Designing a Nanobody for the Greasy Groove of a Cytochrome c

Some protein surfaces offer a binder plenty of charge to grab. This one mostly offers grease. The target is a class IC cytochrome c from Alphaproteobacteria, a member of a family of heme proteins best known for carrying electrons. The site is built largely from two helical stretches, one contributing I34 and I37, the other L84, I85 and M88. Around that oily center sit polar and charged residues: E32, K73, E78, Q81 and D93. A binder has to bury the grease well while giving the polar rim something suitable to meet.

Target sequence: MYNFYKILIFVLLLFSNASYADDSAKGKLVAEGICSICHGINGIASSAGNSALVPNLIAQNKLYLIEKLNSYKNGKIEHHQMSLIAQMLSDDDIKNVAEWYSSIEIDIITEIEPLDY

The binder is a nanobody, a single antibody domain that reaches its target mainly through three loops, CDR1, CDR2 and CDR3. Its residues are numbered straight along the chain, not by an antibody scheme.

Starting nanobody: EVQLVESGGGLVQPGGSLRLSCAASGFTYSTYFMAWFRQAPGKEREGVSGISSVGGPTYYADSVKGRFTISSDNAKNTVYLQMNSLRPEDTAVYYCARFEGDEDSGNDYSVKDYWGKGTLVTVSS

Predicted structure:
């Protein structure tokens, strides 16, 4: 017997996941267009300078990224480059790019050889 | 020598239009972000609009979205800001800026930003 209400619940869960994937896809476009120039597309910054230590953003907490970008945008925090860049970002851009960088998963690779007895 | 030169500023009545141009010369790095900033008397500089060299995505401050349009002509190395439905609060000196990432890790590890001298826009009846 086909269980139609379980399919409906599953479809609703897929819509929720699609919403987060959509934010991340939009965030990737923002990252490619602006952020990656300095921070890299995956948030691993390769550039360094005397006045601009570019932090990695990979796997950073989403709410932290949003709050930091908003603080640059509204002048609560001053940085000679990020304050200018953040002013170009809409509230949606900030949310979406924060989703992109925070959604990148990282792992710790640990190799443990078993002991032979 | 690298240079950014803005033009197209002037006096316009509320509701009018202006088109700003930013001519870039001497740049060789192909990955960049170019943007317009503005500064009104007694106020801090604020972002207006930007355009990326990567696919050409455009960005707008909330206060100008729907009224201003940024575009580029790569053959002329020029970025344009079309400003429509101008308001007195749009009165400012408008600056063109260019941001480049560090491409040459051997010689210069810093993000580079370049600025023009600005062009005055006055919106007044």

In the starting model, the binder's F33, A35, F37, Y59 and F99 cover the greasy center. S52 hydrogen-bonds through its side chain to the backbone of target G33, and D62 forms a salt bridge with target K73. Everything here, structures and outcomes alike, is computed from predicted models of the interface, not measured in a lab. Each candidate below is compared with the running best at that point.

The first candidate carries Y59R in CDR2 and S110F in CDR3. Together they are predicted to have no real effect on binding, so the starting design stays the running best. Y59 packs on target I34 and M88. R59 keeps M88, loses I34 and gains a salt bridge with D93, while F110 packs on L53 and the binder's D113 picks up a hydrogen bond to Q81. A plausible reading is that the new charge pairing roughly pays for the lost greasy contact.

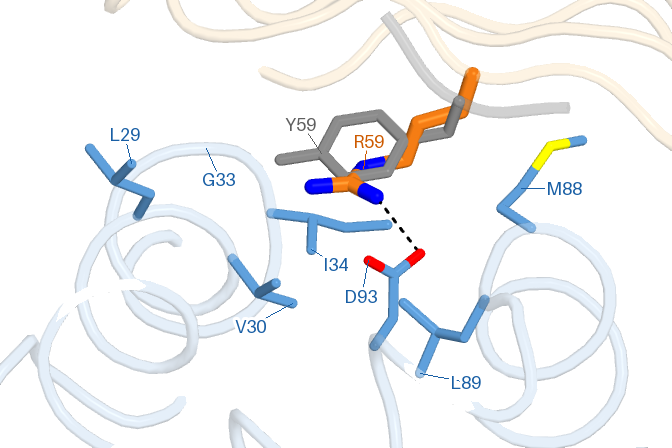
Y59R, with the old tyrosine in gray, the new arginine in orange and target residues including I34, M88 and D93 in blue. These views use one predicted model apiece and draw its polar contacts as dashes; some don't hold up in repeat predictions, and the text doesn't count them.

Next come F33S in CDR1 with D102F and Y109S in CDR3. So, the triple variant versus the running best: it is predicted to bind much more weakly, and the running best is kept. F33 sits on I34, I37 and M88, whereas D102 has no steady contact and Y109 only brushes the loop at S47 to G49. The model finds no trustworthy placement for the variant, so there are no new contacts to read. Swapping a large aromatic for a small polar serine over grease is a likely contributor, though the three changes are not separated.

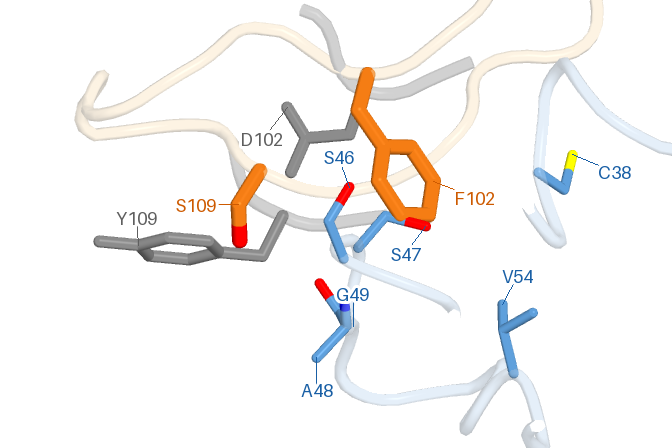
Y109S and D102F, laid onto the earlier design's pose, near target residues S46, S47, A48 and G49.

Another candidate pairs F33N with S52Q in CDR2. The variant probably binds far less strongly, by prediction, and is set aside. F33 covers the greasy center and S52 holds the backbone of G33, but the altered interface cannot be modelled reliably. Asparagine is polar and would be expected to suit I34, I37 and M88 poorly; the share owed to S52Q is unknown.

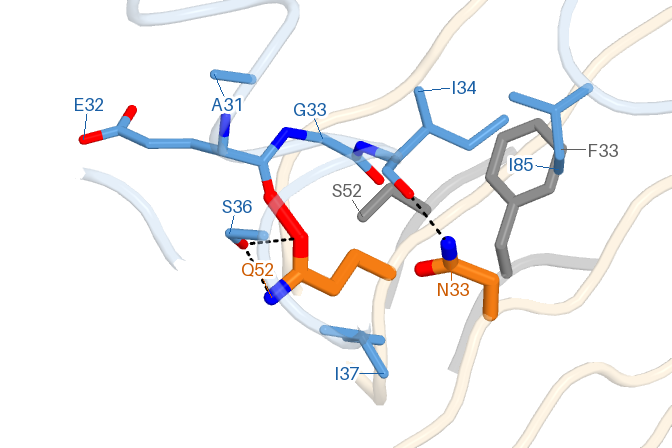
F33N and S52Q beside target residues including G33, I34 and I37.

Position 59 returns with Y59K, alongside Y109T. The pair is predicted to leave binding about where it was, and the running best does not change. K59 still packs on I34 and M88 and adds a salt bridge with D93. T109 makes only light contact with N50 and L53, and the whole pose shifts, bringing the binder's P57 onto L29. Lysine's long chain can plausibly cover grease and still reach an acid, yet the contacts do not show why this brings no net gain.

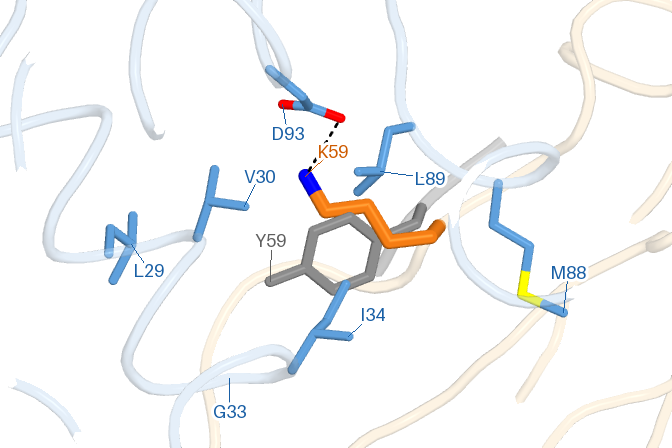
Y59K near target residues including I34, M88 and D93.

The following candidate has G50K and Y59V, both in CDR2. So, compared with the running best, this variant is expected to bind far more weakly, and it is not carried forward. G50 merely grazes M88, while Y59 packs on I34 and M88. No dependable pose emerges for the pair. Valine is greasy but much smaller than tyrosine, so it probably covers less; a bulky charge at position 50 may also hurt, and the two cannot be told apart.

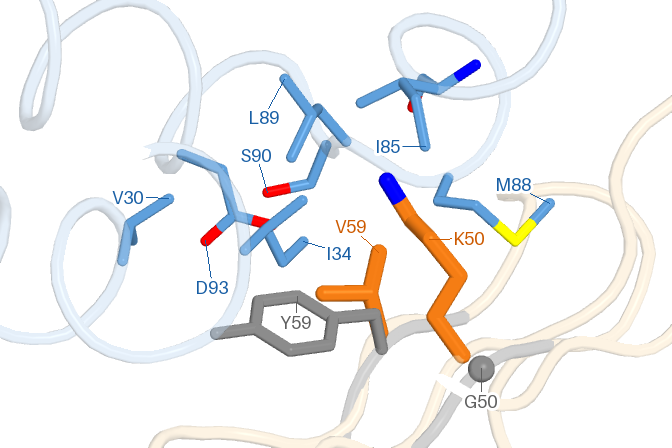
Y59V and G50K, laid onto the earlier design's pose, near target residues including I34, M88 and L89.

S52L and Y59F are tried together. This variant probably binds less strongly, a plain predicted loss rather than a large one, and the running best stands. Leucine cannot make the side-chain hydrogen bond that S52 makes to the backbone of G33, and phenylalanine lacks tyrosine's hydroxyl. Either loss of polarity might matter, but the new interface is not modelled with confidence.

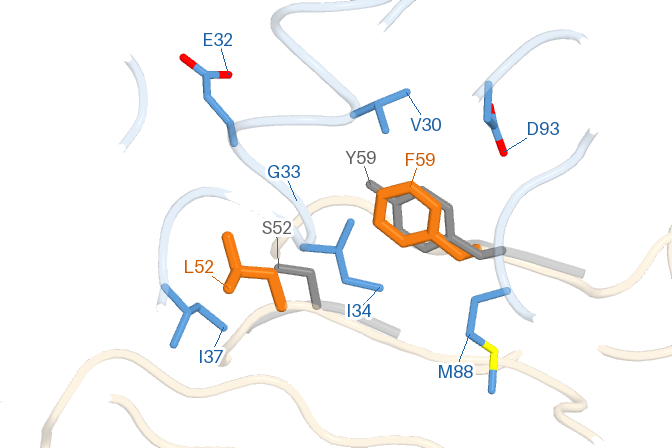
S52L and Y59F near target residues including G33, I34 and M88.

CDR3 then takes three mutations, F99K, S110R and D113T. The combination is predicted to weaken binding badly, so it is dropped. F99 packs on L84 and I85, S110 skims A48 and G49, and D113 lightly meets Q81. The model gives no reliable account of the replacements. Putting a charged lysine where a phenylalanine covers two greasy residues is the likeliest problem, though it is not isolated.

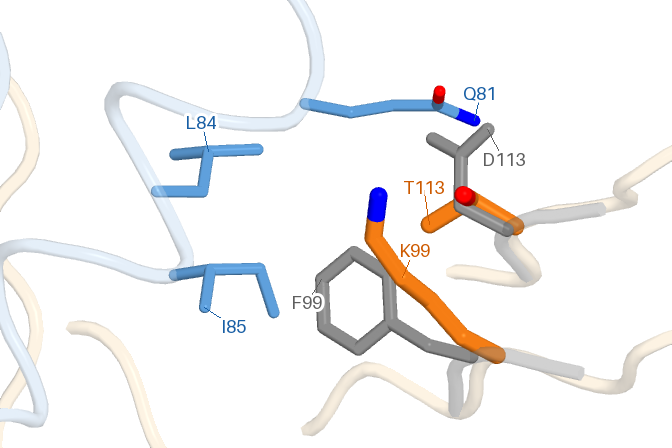
F99K and D113T, laid onto the earlier design's pose, near target residues Q81, L84 and I85.

D108K and S110G make up another CDR3 candidate. So, variant against running best: they are predicted to bind about the same, and nothing is carried forward. K108 and G110 both make only slight contact with A48. Elsewhere, F99 loses its packing on I85 and the binder's E44 comes near target E78, two like charges. Such light contacts at 108 and 110 probably leave little to win or lose.

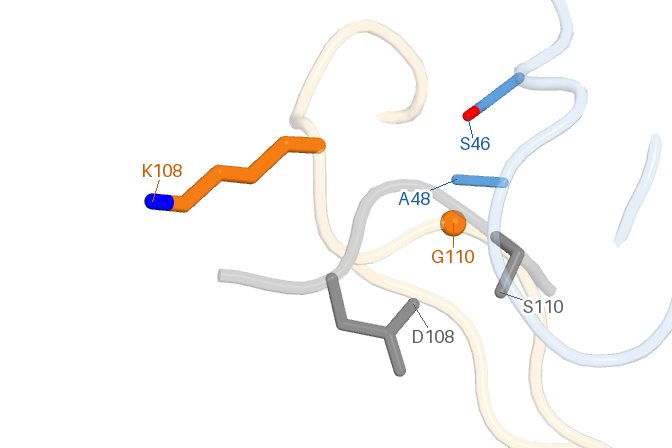
S110G and D108K near target residues S46 and A48, with the old binder laid onto the new pose.

The next set is V54I and P57S in CDR2 plus D113E in CDR3. This variant probably binds more strongly, according to the model, and it becomes the running best. I54 now packs on E32, which V54 only grazed, and E113 hydrogen-bonds to Q81, which D113 only touched. S57 loses the slight contact P57 had with G33. The slightly longer side chains at 54 and 113 may explain the gain, which comes despite F99 leaving I85 and E44 sitting near E78. No single mutation can claim it.

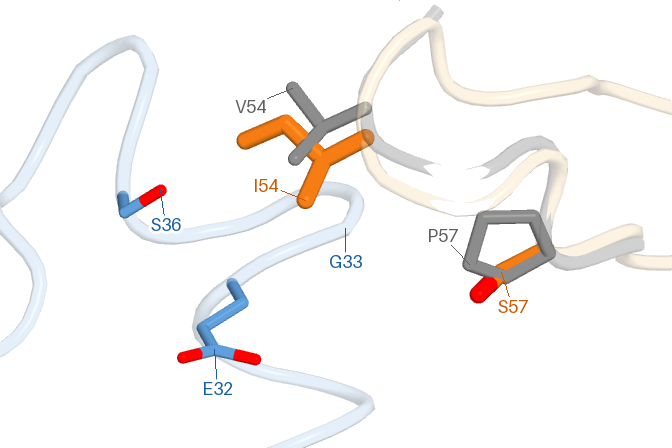
V54I and P57S near target residues E32, G33 and S36.

On that new background come T31M, F33V and Y59Q. The trio is predicted to weaken binding, and the running best is kept. V33 holds I34 and I37 but loses M88; Q59 packs on V30 and I34 but gives up M88 and L89. M31 adds only a light touch on I37, and I54 loses E32. Gains elsewhere, including F99 back on I85, do not compensate. Less aromatic cover over M88 fits the result.

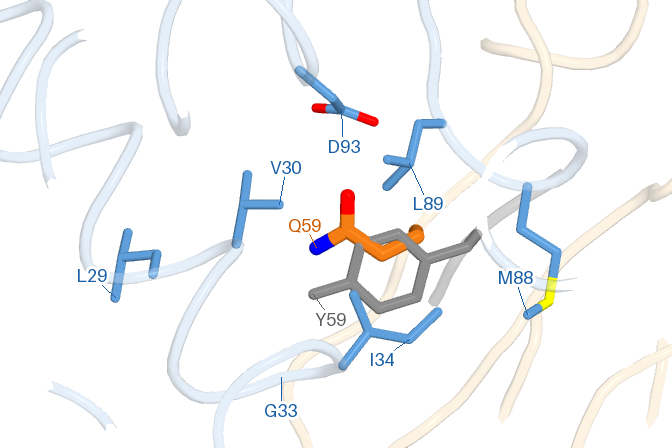
Y59Q near target residues including V30, I34, M88 and L89.

F33E and A35W, both in CDR1, follow. So, the double variant versus the running best: much weaker predicted binding, and it is rejected. F33 and A35 both rest on M88, and the changed pair has no believable pose. A negative charge in a greasy center is a likely culprit, which leaves tryptophan at 35 untested on its own merits.

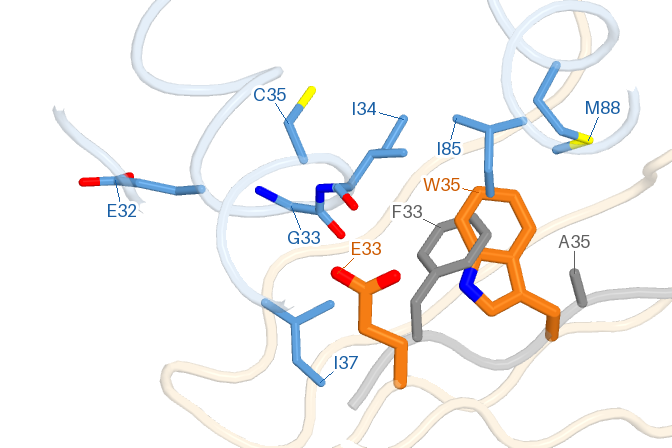
F33E and A35W near target residues including I34, I37 and M88.

CDR3 is revisited with E103Y and Y109Q. The pair probably binds more strongly, by prediction, and is the new running best. E103 had no steady contact. Y103 packs on E32 and I41, hydrogen-bonds to E32, and pairs backbone to backbone with I41. Q109 only brushes S46, while S105 gains a backbone pairing with S46 and F33 loses I37. Replacing an acid near acidic E32 with a tyrosine plausibly helps, but Y109Q came along too.

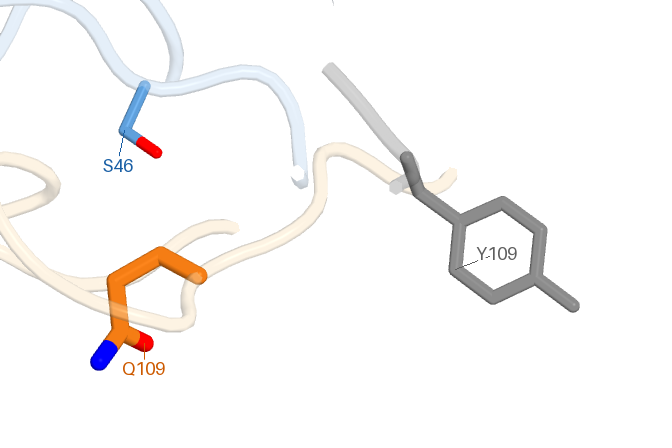
Y109Q near target residue S46, with the old binder laid onto the new pose.

F33L is now paired with G101P in CDR3. Predicted binding falls sharply, and the candidate goes no further. L33 keeps I34 but loses M88, and P101 only grazes I37 and C38. The pose shifts, costing both G47's backbone hydrogen bond to Q87 and S52's bond to the backbone of G33. New packing by T31 and I54 on I37 does not make up for it. Leucine is smaller than phenylalanine and not aromatic, while proline is rigid; either could contribute.

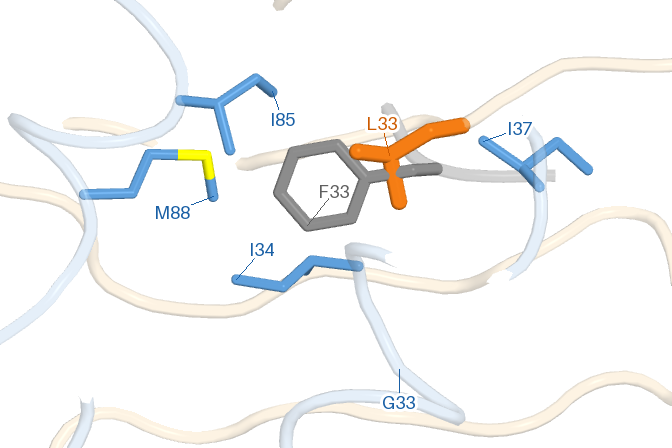
F33L near target residues including I34, I37 and M88.

F33L also appears with T31P and V111T. So, set against the running best, this variant is again expected to bind far more weakly, and is discarded. Here L33 does pack on both I34 and M88, so lost contact at 33 is not the explanation. T111 gives up V111's packing on C38, Y103 loses E32, and the shifted pose brings the binder's D62 near target D91, a pair of like charges. Y59 gains a hydrogen bond to the backbone of I34 but loses L89. Polar threonine in place of greasy valine may be part of the cost.

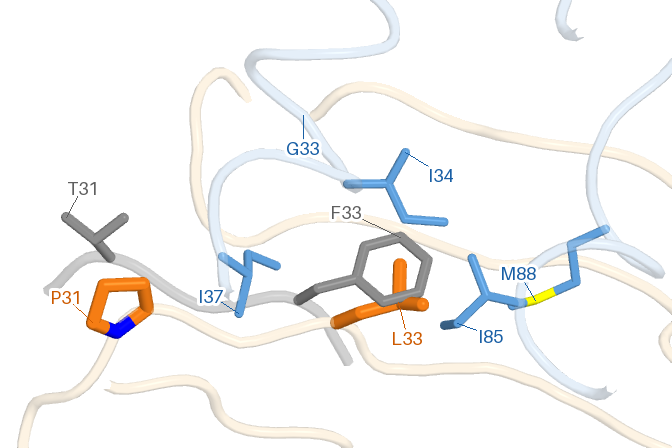
F33L and T31P near target residues including G33, I34, I37 and M88.

A35F in CDR1 and G106T in CDR3 come next. The two are predicted to improve binding, and they join the running best. A35 packs on M88 alone; F35 covers L84 as well. F33 and F99 both gain I85, and R45 hydrogen-bonds to the backbone of H80. In exchange, F37 loses M88 and Y103 loses E32. T106 makes no steady contact, so the larger aromatic surface at 35 is the more likely source, though not a proven one.

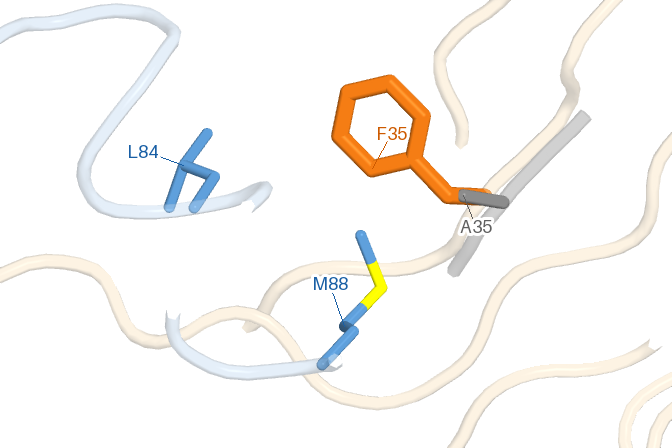
A35F near target residues L84 and M88.

One more candidate combines Y59N with Y103K. This variant probably binds far less strongly, in the model's view, and the running best remains. N59 keeps I34 but loses M88 and L89. K103 no longer packs on S36 and I41, only skimming several residues around them, and I54 loses E32. Two aromatic side chains give way to smaller or charged ones, which fits the drop without dividing the blame.

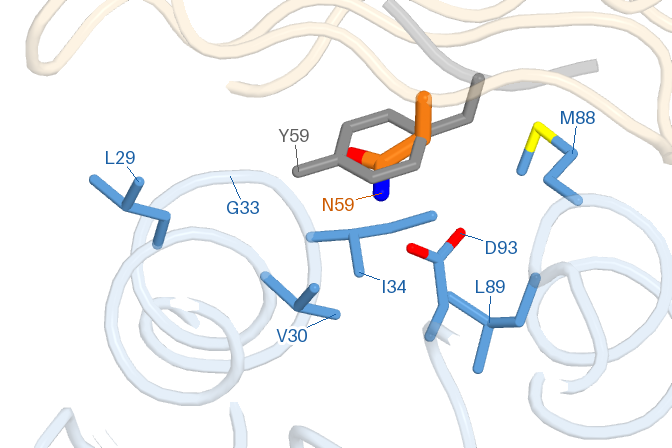
Y59N near target residues including I34, M88 and L89.

That closes the series, and the running best is the overall best. It carries V54I, P57S, D113E, E103Y, Y109Q, A35F and G106T, and is predicted to bind far better than the starting design.

Overall best nanobody: EVQLVESGGGLVQPGGSLRLSCAASGFTYSTYFMFWFRQAPGKEREGVSGISSIGGSTYYADSVKGRFTISSDNAKNTVYLQMNSLRPEDTAVYYCARFEGDYDSTNDQSVKEYWGKGTLVTVSS

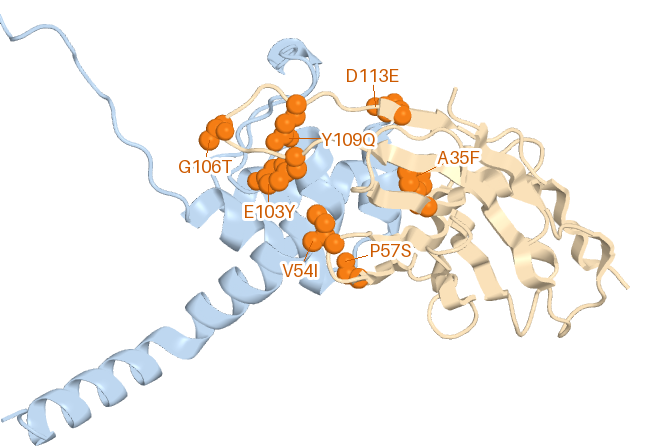
The whole complex, with the target in pale blue, the binder in pale orange and the side chains that differ from the start as orange spheres.

What does this target want from a binder? The predictions favor broad aromatic cover over I34, L84, I85 and M88. Position 33 is best left as phenylalanine: serine, asparagine, valine, glutamate and leucine all appear in losing candidates, though always with other mutations. Position 35 seems to welcome phenylalanine, and 99 is probably better greasy than charged. At 59, tyrosine is the safe choice. Arginine and lysine hold even by reaching D93, while valine, phenylalanine, glutamine and asparagine come only with losses.

Around the rim, the predictions favor small, polar S52 for the backbone of G33, isoleucine at 54 and tyrosine at 103 near E32 and I41, greasy V111 by C38, and glutamate at 113 for Q81. D62 is worth keeping for its salt bridge with K73. Positions 109 and 110 make lighter contacts and seem more forgiving. The main things to avoid are polar or charged side chains over the greasy center, and shrinking several aromatics at once. Because every candidate combined mutations, these are leads to test one at a time, not settled rules.